Designing an antibody against a proline iminopeptidase

The target is a proline iminopeptidase from the Telluria group, or possibly one domain of it.

Target sequence: MDQGITAPLRFGLSERIIQSLTEVFSRFPEVEEVLVHGSRATGGYKPHSDIDLAVIAPAMTEREFSRLWNMLDDLPILFKLDVVLFEQVTRPALKQNIQDKGVPLYRRADLDQPGPGEPGDPGRTGTVR

The binder is an antibody Fv with these starting chains: VH: QVQLLESGAVLARPGTSVKISCKASGFTFNSLLMHWVKQRPGQGLEWIGGNNPFRNRTMYDPKFQGRVTITADTSTSTVFMELSSLRSEDTAVYYCARRENSALAYWGQGTLVTVSS VL: DIQMTQSPSSLSASVGDRVTITCKASQDVKNILSWYQQKPEKAPKSLIYYADRLKDGVPSRFSGSGSGTDYTLTISSLQPEDFATYYCLQGYDNPWTFGGGTKVEIK

Structure prediction before any mutation:
């Protein structure tokens, strides 16, 4: 039985936690998309598993990423939060795993609408299944 | 009932190291997001850096990078600051402070470090 | 580094006076600015965060205002216990930087 039948927690996280994270990301126009990866993306997580996030932000500078981190630091979330800037990931296996198994947590609102030549991409709309 | 309790005053010689502790208690959120602030006698406040063990992040003012190390022990709710290669200008009170809302919401009592030849 | 210029460096005022302390940043700090009170031989206390948010337990005579590079702490009616040194702090960009402080003396 798929655990999604009873409208369970997405990624094993409360809606409060997800909303807190997405609100931070929405303040940075350079952030195009954020993917959950690791055990919370694949369903192998434990109650205290890390929150592993990949930020898709090709235009984001190191200074801007540091400011993003400063806002994440303020969140009242006691889970260990591991955030990488996808364009700076150098380990090929990690980069491939994020691309293959990453699940959208957040997508910038102006990017939720597919262009005329793109069929809709549900994995990139900011809607999480 | 919130408390940040720092370790006692230290008298040290130049060129040695000091390690100061800051124990947190009474917080509803058991965050160890602690920053450290220096104040020389009769002078203003100077930010040193901070650490968040739940974010695996440590930040330092470049003026202290290479001489300061901030760490945490989540099992004892304690944060540490180690300052090496002590100089006379390191004589100061060192405060730990808990960060909330991008501000230093709660402060320890301060630890006096005296560096004398 | 963002430089924080606080003025005046000191002032003298009477009980009941309105006191205004300013803090000017060398660049926009996006309202990520806080104010602290420090009495002699004591740790600082937080008064204001996010430029204008009063910390719980701080008397309502304290208020903060401003945006961009210009920020103000106001004490609407100075009380004898308000004798202290006041500091601003920007937390927008690393390293975080304090203003130089304003010593408020009661006449």

The site takes in a helical stretch of the target from Arg63 to Asp74 and the loop that follows, up to Leu81. Residues are numbered sequentially along each chain, not by an antibody scheme. Binder residues are marked heavy-chain or light-chain; the partners they contact belong to the target. All structures and binding changes here are computed predictions, not experimental observations.

1. Problem: Are arginine in place of heavy-chain Asn52 and methionine in place of heavy-chain Phe54 likely to make the starting binder stickier? Solution: No, likely far less sticky. Asn52 hydrogen-bonds to Asp73, while Phe54 rests on Leu78 and pairs its backbone with that of Leu81. The new design has no reliable pose. Arginine may be too long for the asparagine's place despite its complementary charge, but either substitution could be responsible.

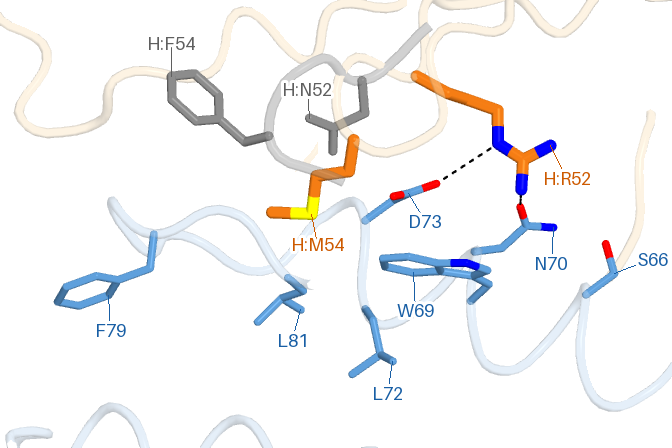
Arginine in place of heavy-chain Asn52 and methionine in place of heavy-chain Phe54 near target Trp69, Asp73 and Leu81, with old side chains gray, new ones orange and target residues blue. Only one of the repeated predictions is pictured each time, with dashes for its possible hydrogen bonds; the description keeps to bonds found in a majority of the models.

2. Problem: True or false: with glycine in place of heavy-chain Asn101 and methionine in place of light-chain Gly91, predicted binding falls below that of the starting design. Solution: True, it is predicted to bind far less well. Asn101 only grazes Asp74, and Gly91 only grazes Asn70. The new design cannot be placed with confidence, and such faint contacts do not explain why.

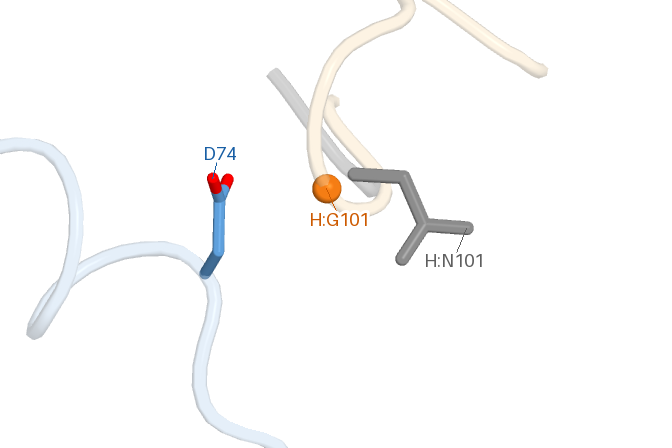
Glycine in place of heavy-chain Asn101, overlaid on the earlier pose beside target Asp74.

3. Problem: Would the binder be expected to bind better or worse with leucine in place of heavy-chain Pro53 and glutamate in place of light-chain Asp93? Solution: Worse, apparently, than the starting design. Pro53 lies at the fringe of Lys80, while Asp93 lies against Arg63 and forms a salt bridge with it. No dependable pose emerges. Glutamate keeps the charge but moves it outward, and removing proline may loosen its loop; either could matter.

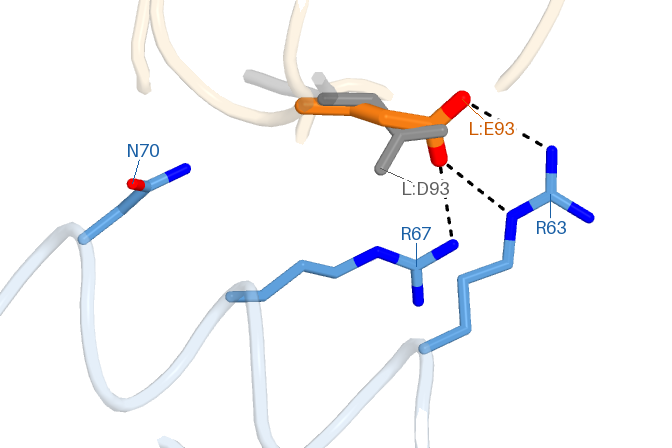
Glutamate in place of light-chain Asp93, with target Arg63, Arg67 and Asn70.

4. Problem: Are leucine in place of heavy-chain Phe29 and phenylalanine in place of light-chain Tyr92 likely to make the binder stickier? Solution: No, likely about unchanged. Leucine keeps the contact with Pro76 and also reaches Leu78. Phenylalanine still lies against Arg67 but lacks the hydroxyl that hydrogen-bonded to it. The changes may be minor or may cancel, and the starting design remains the best so far.

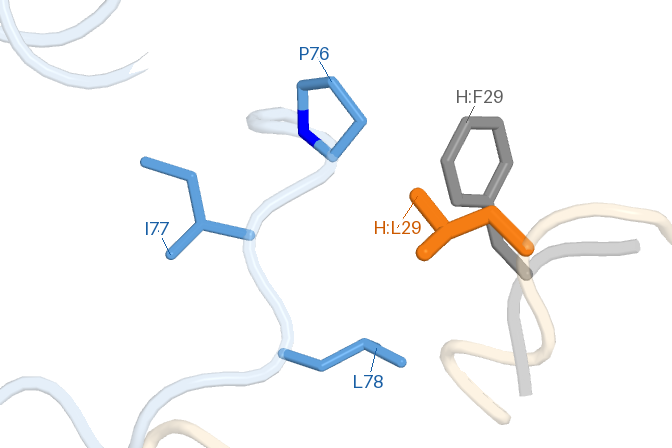
Leucine in place of heavy-chain Phe29, with target Pro76, Ile77 and Leu78.

5. Problem: True or false: with serine in place of heavy-chain Arg99, tyrosine in place of heavy-chain Glu100 and arginine in place of light-chain Trp96, predicted binding falls below that of the best design so far. Solution: False; it is predicted to bind better, and all three are kept. Arg99 gives up its Asn70 contacts and its salt bridge to Asp74, but Ser99 hydrogen-bonds to Asp74. Arg96 takes over the bridge and presses against Asn70, which the tryptophan scarcely reached. Tyr100 covers Pro76, and the glutamate's departure may relieve repulsion near Asp74. Heavy-chain Asn101 gains a backbone bond with Asp74, and light-chain Ile32 and Tyr50 meet Met71. These gains seem to outweigh backbone-directed bonds lost from heavy-chain Phe54 and Arg55, though no single substitution can be credited.

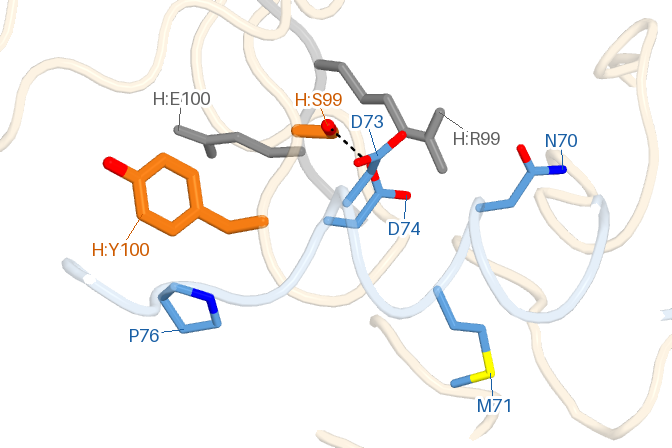
Serine in place of heavy-chain Arg99 and tyrosine in place of heavy-chain Glu100, with target Asn70, Asp74 and Pro76.

6. Problem: Would predicted binding be better or worse with isoleucine in place of heavy-chain Leu33 and alanine in place of light-chain Asn94? Solution: Much worse than design 5. Leu33 sits against Asp73, and Asn94 hydrogen-bonds to Asn70 and, through its backbone, to Arg63. The new pose is unresolved. Alanine has no side-chain amide to offer Asn70, and isoleucine branches closer to the backbone, so lost bonding or poorer fit could be the cause.

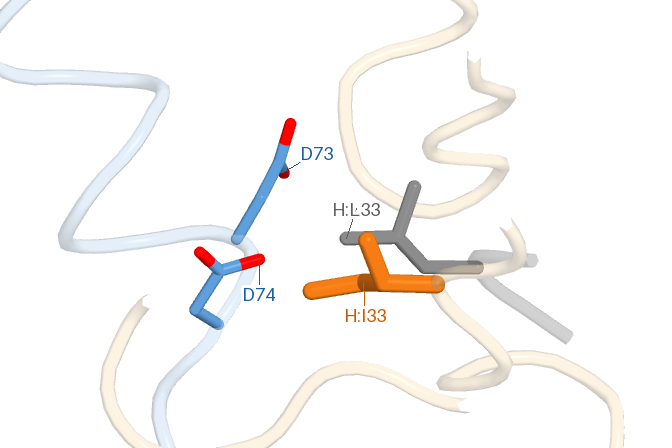
Isoleucine in place of heavy-chain Leu33, overlaid on the earlier pose with target Asp73 and Asp74.

7. Problem: Are tyrosine in place of heavy-chain Arg57 and tryptophan in place of light-chain Ile32 likely to make the binder stickier? Solution: No, likely far less sticky than design 5. Arg57 hydrogen-bonds to Ser66 and Asn70, leans on Trp69 and forms a salt bridge with Asp73; Ile32 touches Met71. No trustworthy pose is found. Tyrosine cannot supply the charge, and tryptophan may crowd Met71.

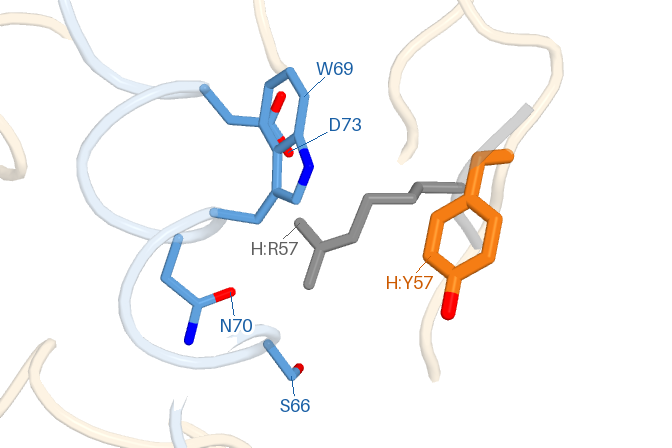
Tyrosine in place of heavy-chain Arg57, overlaid on the earlier pose with target Ser66, Trp69, Asn70 and Asp73.

8. Problem: True or false: with glutamate in place of light-chain Asn31 and isoleucine in place of light-chain Tyr50, the binder is expected to hold less well than the best design so far. Solution: False; predicted binding improves, and both carry forward. Asn31 only brushes Arg27, whereas glutamate forms a salt bridge with it. Ile50 gives up the tyrosine's packing on Met71 and just skims Met71 and Arg27. The charge pair is the plausible gain, although it is not tested alone.

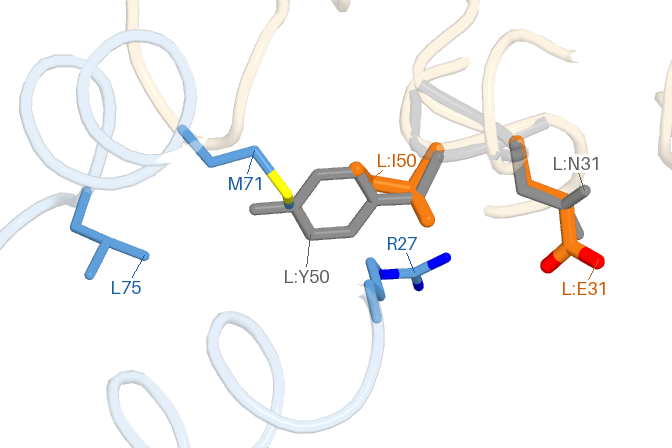
Isoleucine in place of light-chain Tyr50 and glutamate in place of light-chain Asn31, with target Arg27, Met71 and Leu75.

9. Problem: Would predicted binding be better or worse with lysine in place of heavy-chain Arg57 and aspartate in place of light-chain Glu31? Solution: Far worse than design 8. Both charges survive, yet no convincing pose does. Lysine lacks the flat, branched tip that suits arginine to bonding with Ser66, Asn70 and Asp73 while lying on Trp69. The shorter aspartate may also fall short of Arg27.

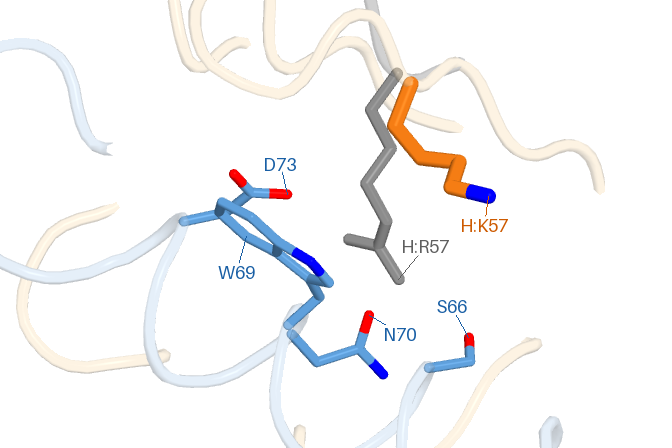
Lysine in place of heavy-chain Arg57, overlaid on the earlier pose with target Ser66, Trp69, Asn70 and Asp73.

10. Problem: Are tyrosines in place of heavy-chain Asn101 and light-chain Gly91 likely to make the binder stickier? Solution: No, likely much the same, so design 8 stands. Tyr101 keeps the backbone bond with Asp74 and the Pro76 contact, and adds Leu75. Tyr91 packs against and hydrogen-bonds to Asp74, which also gains a bond from the backbone of heavy-chain Ser102. However, light-chain Arg96 trades its Asp74 salt bridge for a hydrogen bond to Asn70, perhaps cancelling the gains. Since tyrosine fits at position 91, bulk alone seems an unlikely explanation for design 2.

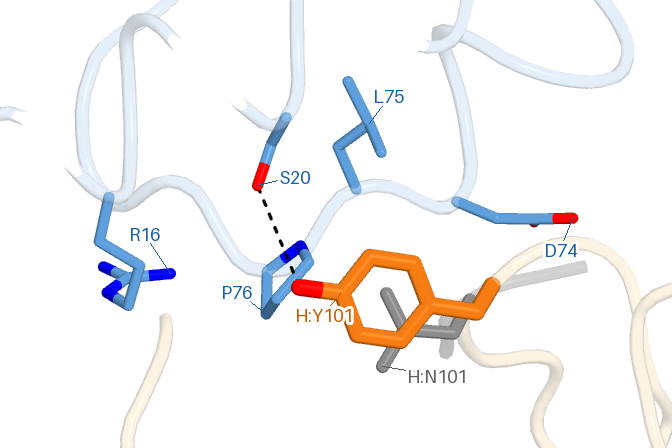
Tyrosine in place of heavy-chain Asn101, with target Asp74, Leu75 and Pro76.

11. Problem: True or false: with glutamine in place of heavy-chain Asn52 and tyrosines in place of heavy-chain Phe54 and Ser102, predicted binding drops below that of the best design so far. Solution: True, it is predicted to bind far less well than design 8. Gln52 touches Asp73 but loses the hydrogen bond, and the ring at position 54 shifts from Lys80 to Leu78. Tyr102 engages Met71 and Asp74, which serine hardly met, and other packing appears nearby. But heavy-chain Arg55 loses its Trp69 contact and Asp73 salt bridge. Disturbed bonding around Asp73 may be the cost; as in design 1, positions 52 and 54 change together.

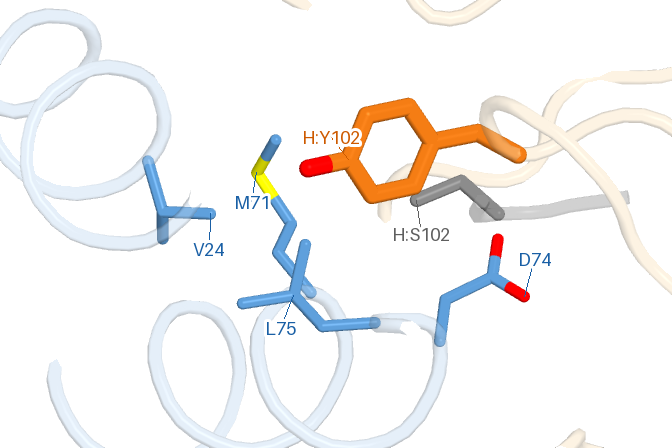
Tyrosine in place of heavy-chain Ser102, with target Val24, Met71, Asp74 and Leu75.

12. Problem: Would the binder be expected to bind better or worse with methionine in place of heavy-chain Arg55 and arginine in place of light-chain Lys30? Solution: Better, by prediction, and both are kept. Met55 gives up the Asp73 salt bridge but retains Trp69 and Leu81 and adds Lys80, a largely nonpolar setting that should suit it. Lys30 offered a backbone hydrogen bond to Arg27; Arg30 instead forms salt bridges with Glu30 and Glu64. Heavy-chain Arg57 loses hydrogen bonds to Ser66 and Asn70 but still pairs with Asp73 and now packs against it. Either substitution may drive the gain.

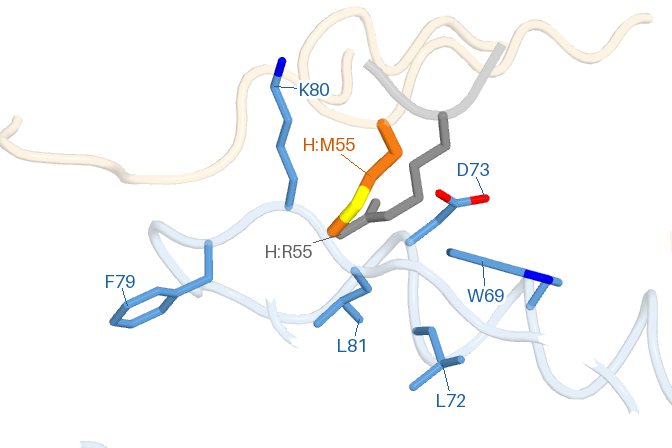
Methionine in place of heavy-chain Arg55, with target Trp69, Asp73, Lys80 and Leu81.

13. Problem: Are lysine in place of heavy-chain Arg57 and tryptophan in place of heavy-chain Ser99 likely to make the binder stickier? Solution: No, likely far less sticky than design 12. Arg57 holds Trp69 and Asp73, and Ser99 nestles against Asp74 with a hydrogen bond. The new design has no credible pose. Tryptophan may not fit there, but this is also another loss involving Arg57, suggesting that arginine matters even though it is never replaced alone.

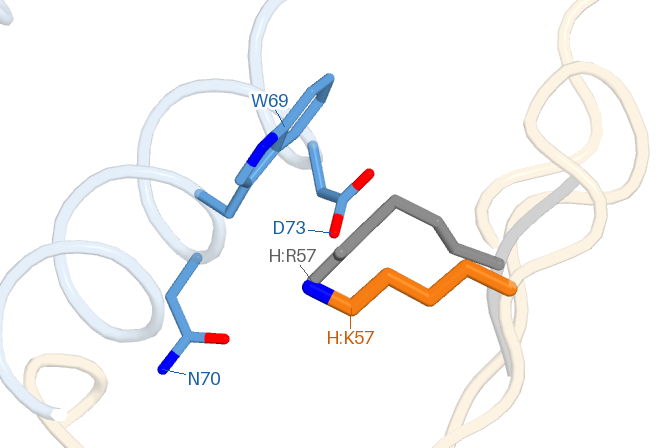
Lysine in place of heavy-chain Arg57, overlaid on the earlier pose with target Trp69, Asn70 and Asp73.

14. Problem: True or false: with aspartate in place of heavy-chain Ser31, isoleucine in place of heavy-chain Leu32 and alanine in place of light-chain Lys55, predicted binding falls below that of the best design so far. Solution: False; it is predicted to bind better, and all three are kept. None of the new residues contacts the target steadily, and of the old ones only Ser31 grazed Ile77. The effect appears indirect, perhaps through loop shape: heavy-chain Phe29 settles on Pro76 and Ile77, and heavy-chain Asn30 forms a backbone bond with Ile77. Meanwhile heavy-chain Leu33 loses contact with Asp74, and light-chain Arg96 stops packing on Asn70.

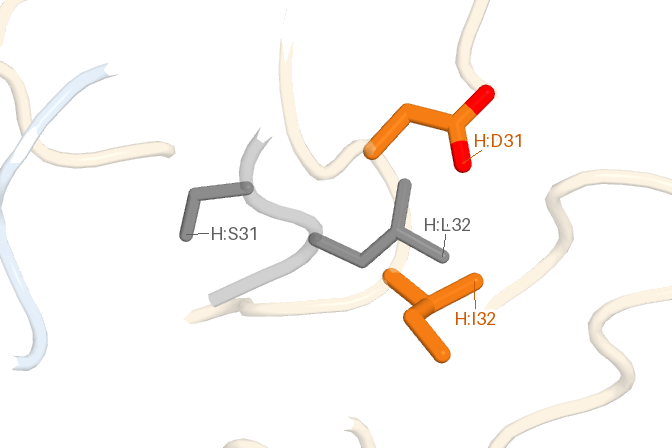
Aspartate in place of heavy-chain Ser31 and isoleucine in place of heavy-chain Leu32, with the old binder overlaid on the new pose and no target residue near enough to draw.

Design 14, which accumulates the substitutions of designs 5, 8, 12 and 14, is the best overall. It is predicted to bind far better than the start, with a confidently modelled interface.

Final sequences: VH: QVQLLESGAVLARPGTSVKISCKASGFTFNDILMHWVKQRPGQGLEWIGGNNPFMNRTMYDPKFQGRVTITADTSTSTVFMELSSLRSEDTAVYYCARSYNSALAYWGQGTLVTVSS VL: DIQMTQSPSSLSASVGDRVTITCKASQDVREILSWYQQKPEKAPKSLIYIADRLADGVPSRFSGSGSGTDYTLTISSLQPEDFATYYCLQGYDNPRTFGGGTKVEIK

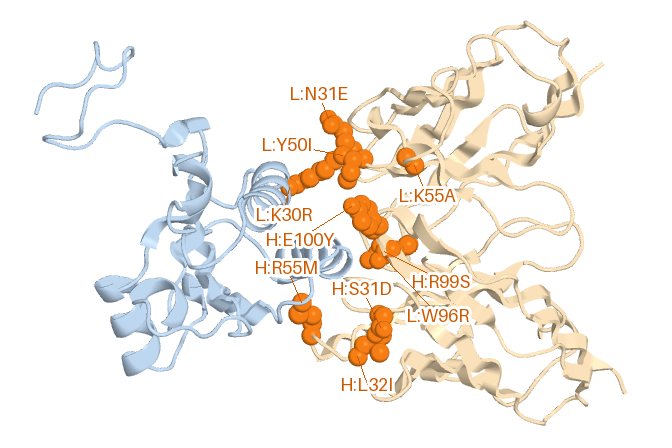
The whole final complex, with the target pale blue, the binder pale orange and side chains that differ from the start as orange spheres.

The predictions favor a binder that surrounds the target's Asp73 and Asp74 with positive charges and compact hydrogen-bond donors. Heavy-chain Asn52 and Arg57 serve Asp73, with Leu33 packed alongside. Heavy-chain His35, Ser99 and the backbone of Asn101 join light-chain Arg96 at Asp74, while light-chain Asn94 bonds to neighbouring Asn70.

Over Trp69 and the stretch from Pro76 to Leu81, they favor nonpolar or aromatic side chains at heavy-chain positions 29, 54, 55 and 100. On the light-chain side, Ile32 covers Met71, Tyr92 lies against Phe28, Glu64 and Arg67, and charges are matched: Arg30 with the target's Glu30 and Glu64, Glu31 with Arg27, Asp93 with Arg63 and Arg67, and Arg53 with Glu23, though Arg53 also sits near the like-charged Arg27.

With the caveat that substitutions are always tested in groups, the predictions argue against replacing heavy-chain Arg57, even with lysine, changing heavy-chain Asn52 and Phe54 together, putting tryptophan at heavy-chain position 99 or removing the amide of light-chain Asn94. Keeping a charge while changing its reach is not reliably safe, and added aromatic contacts may bring no predicted gain when they displace a salt bridge to Asp73 or Asp74.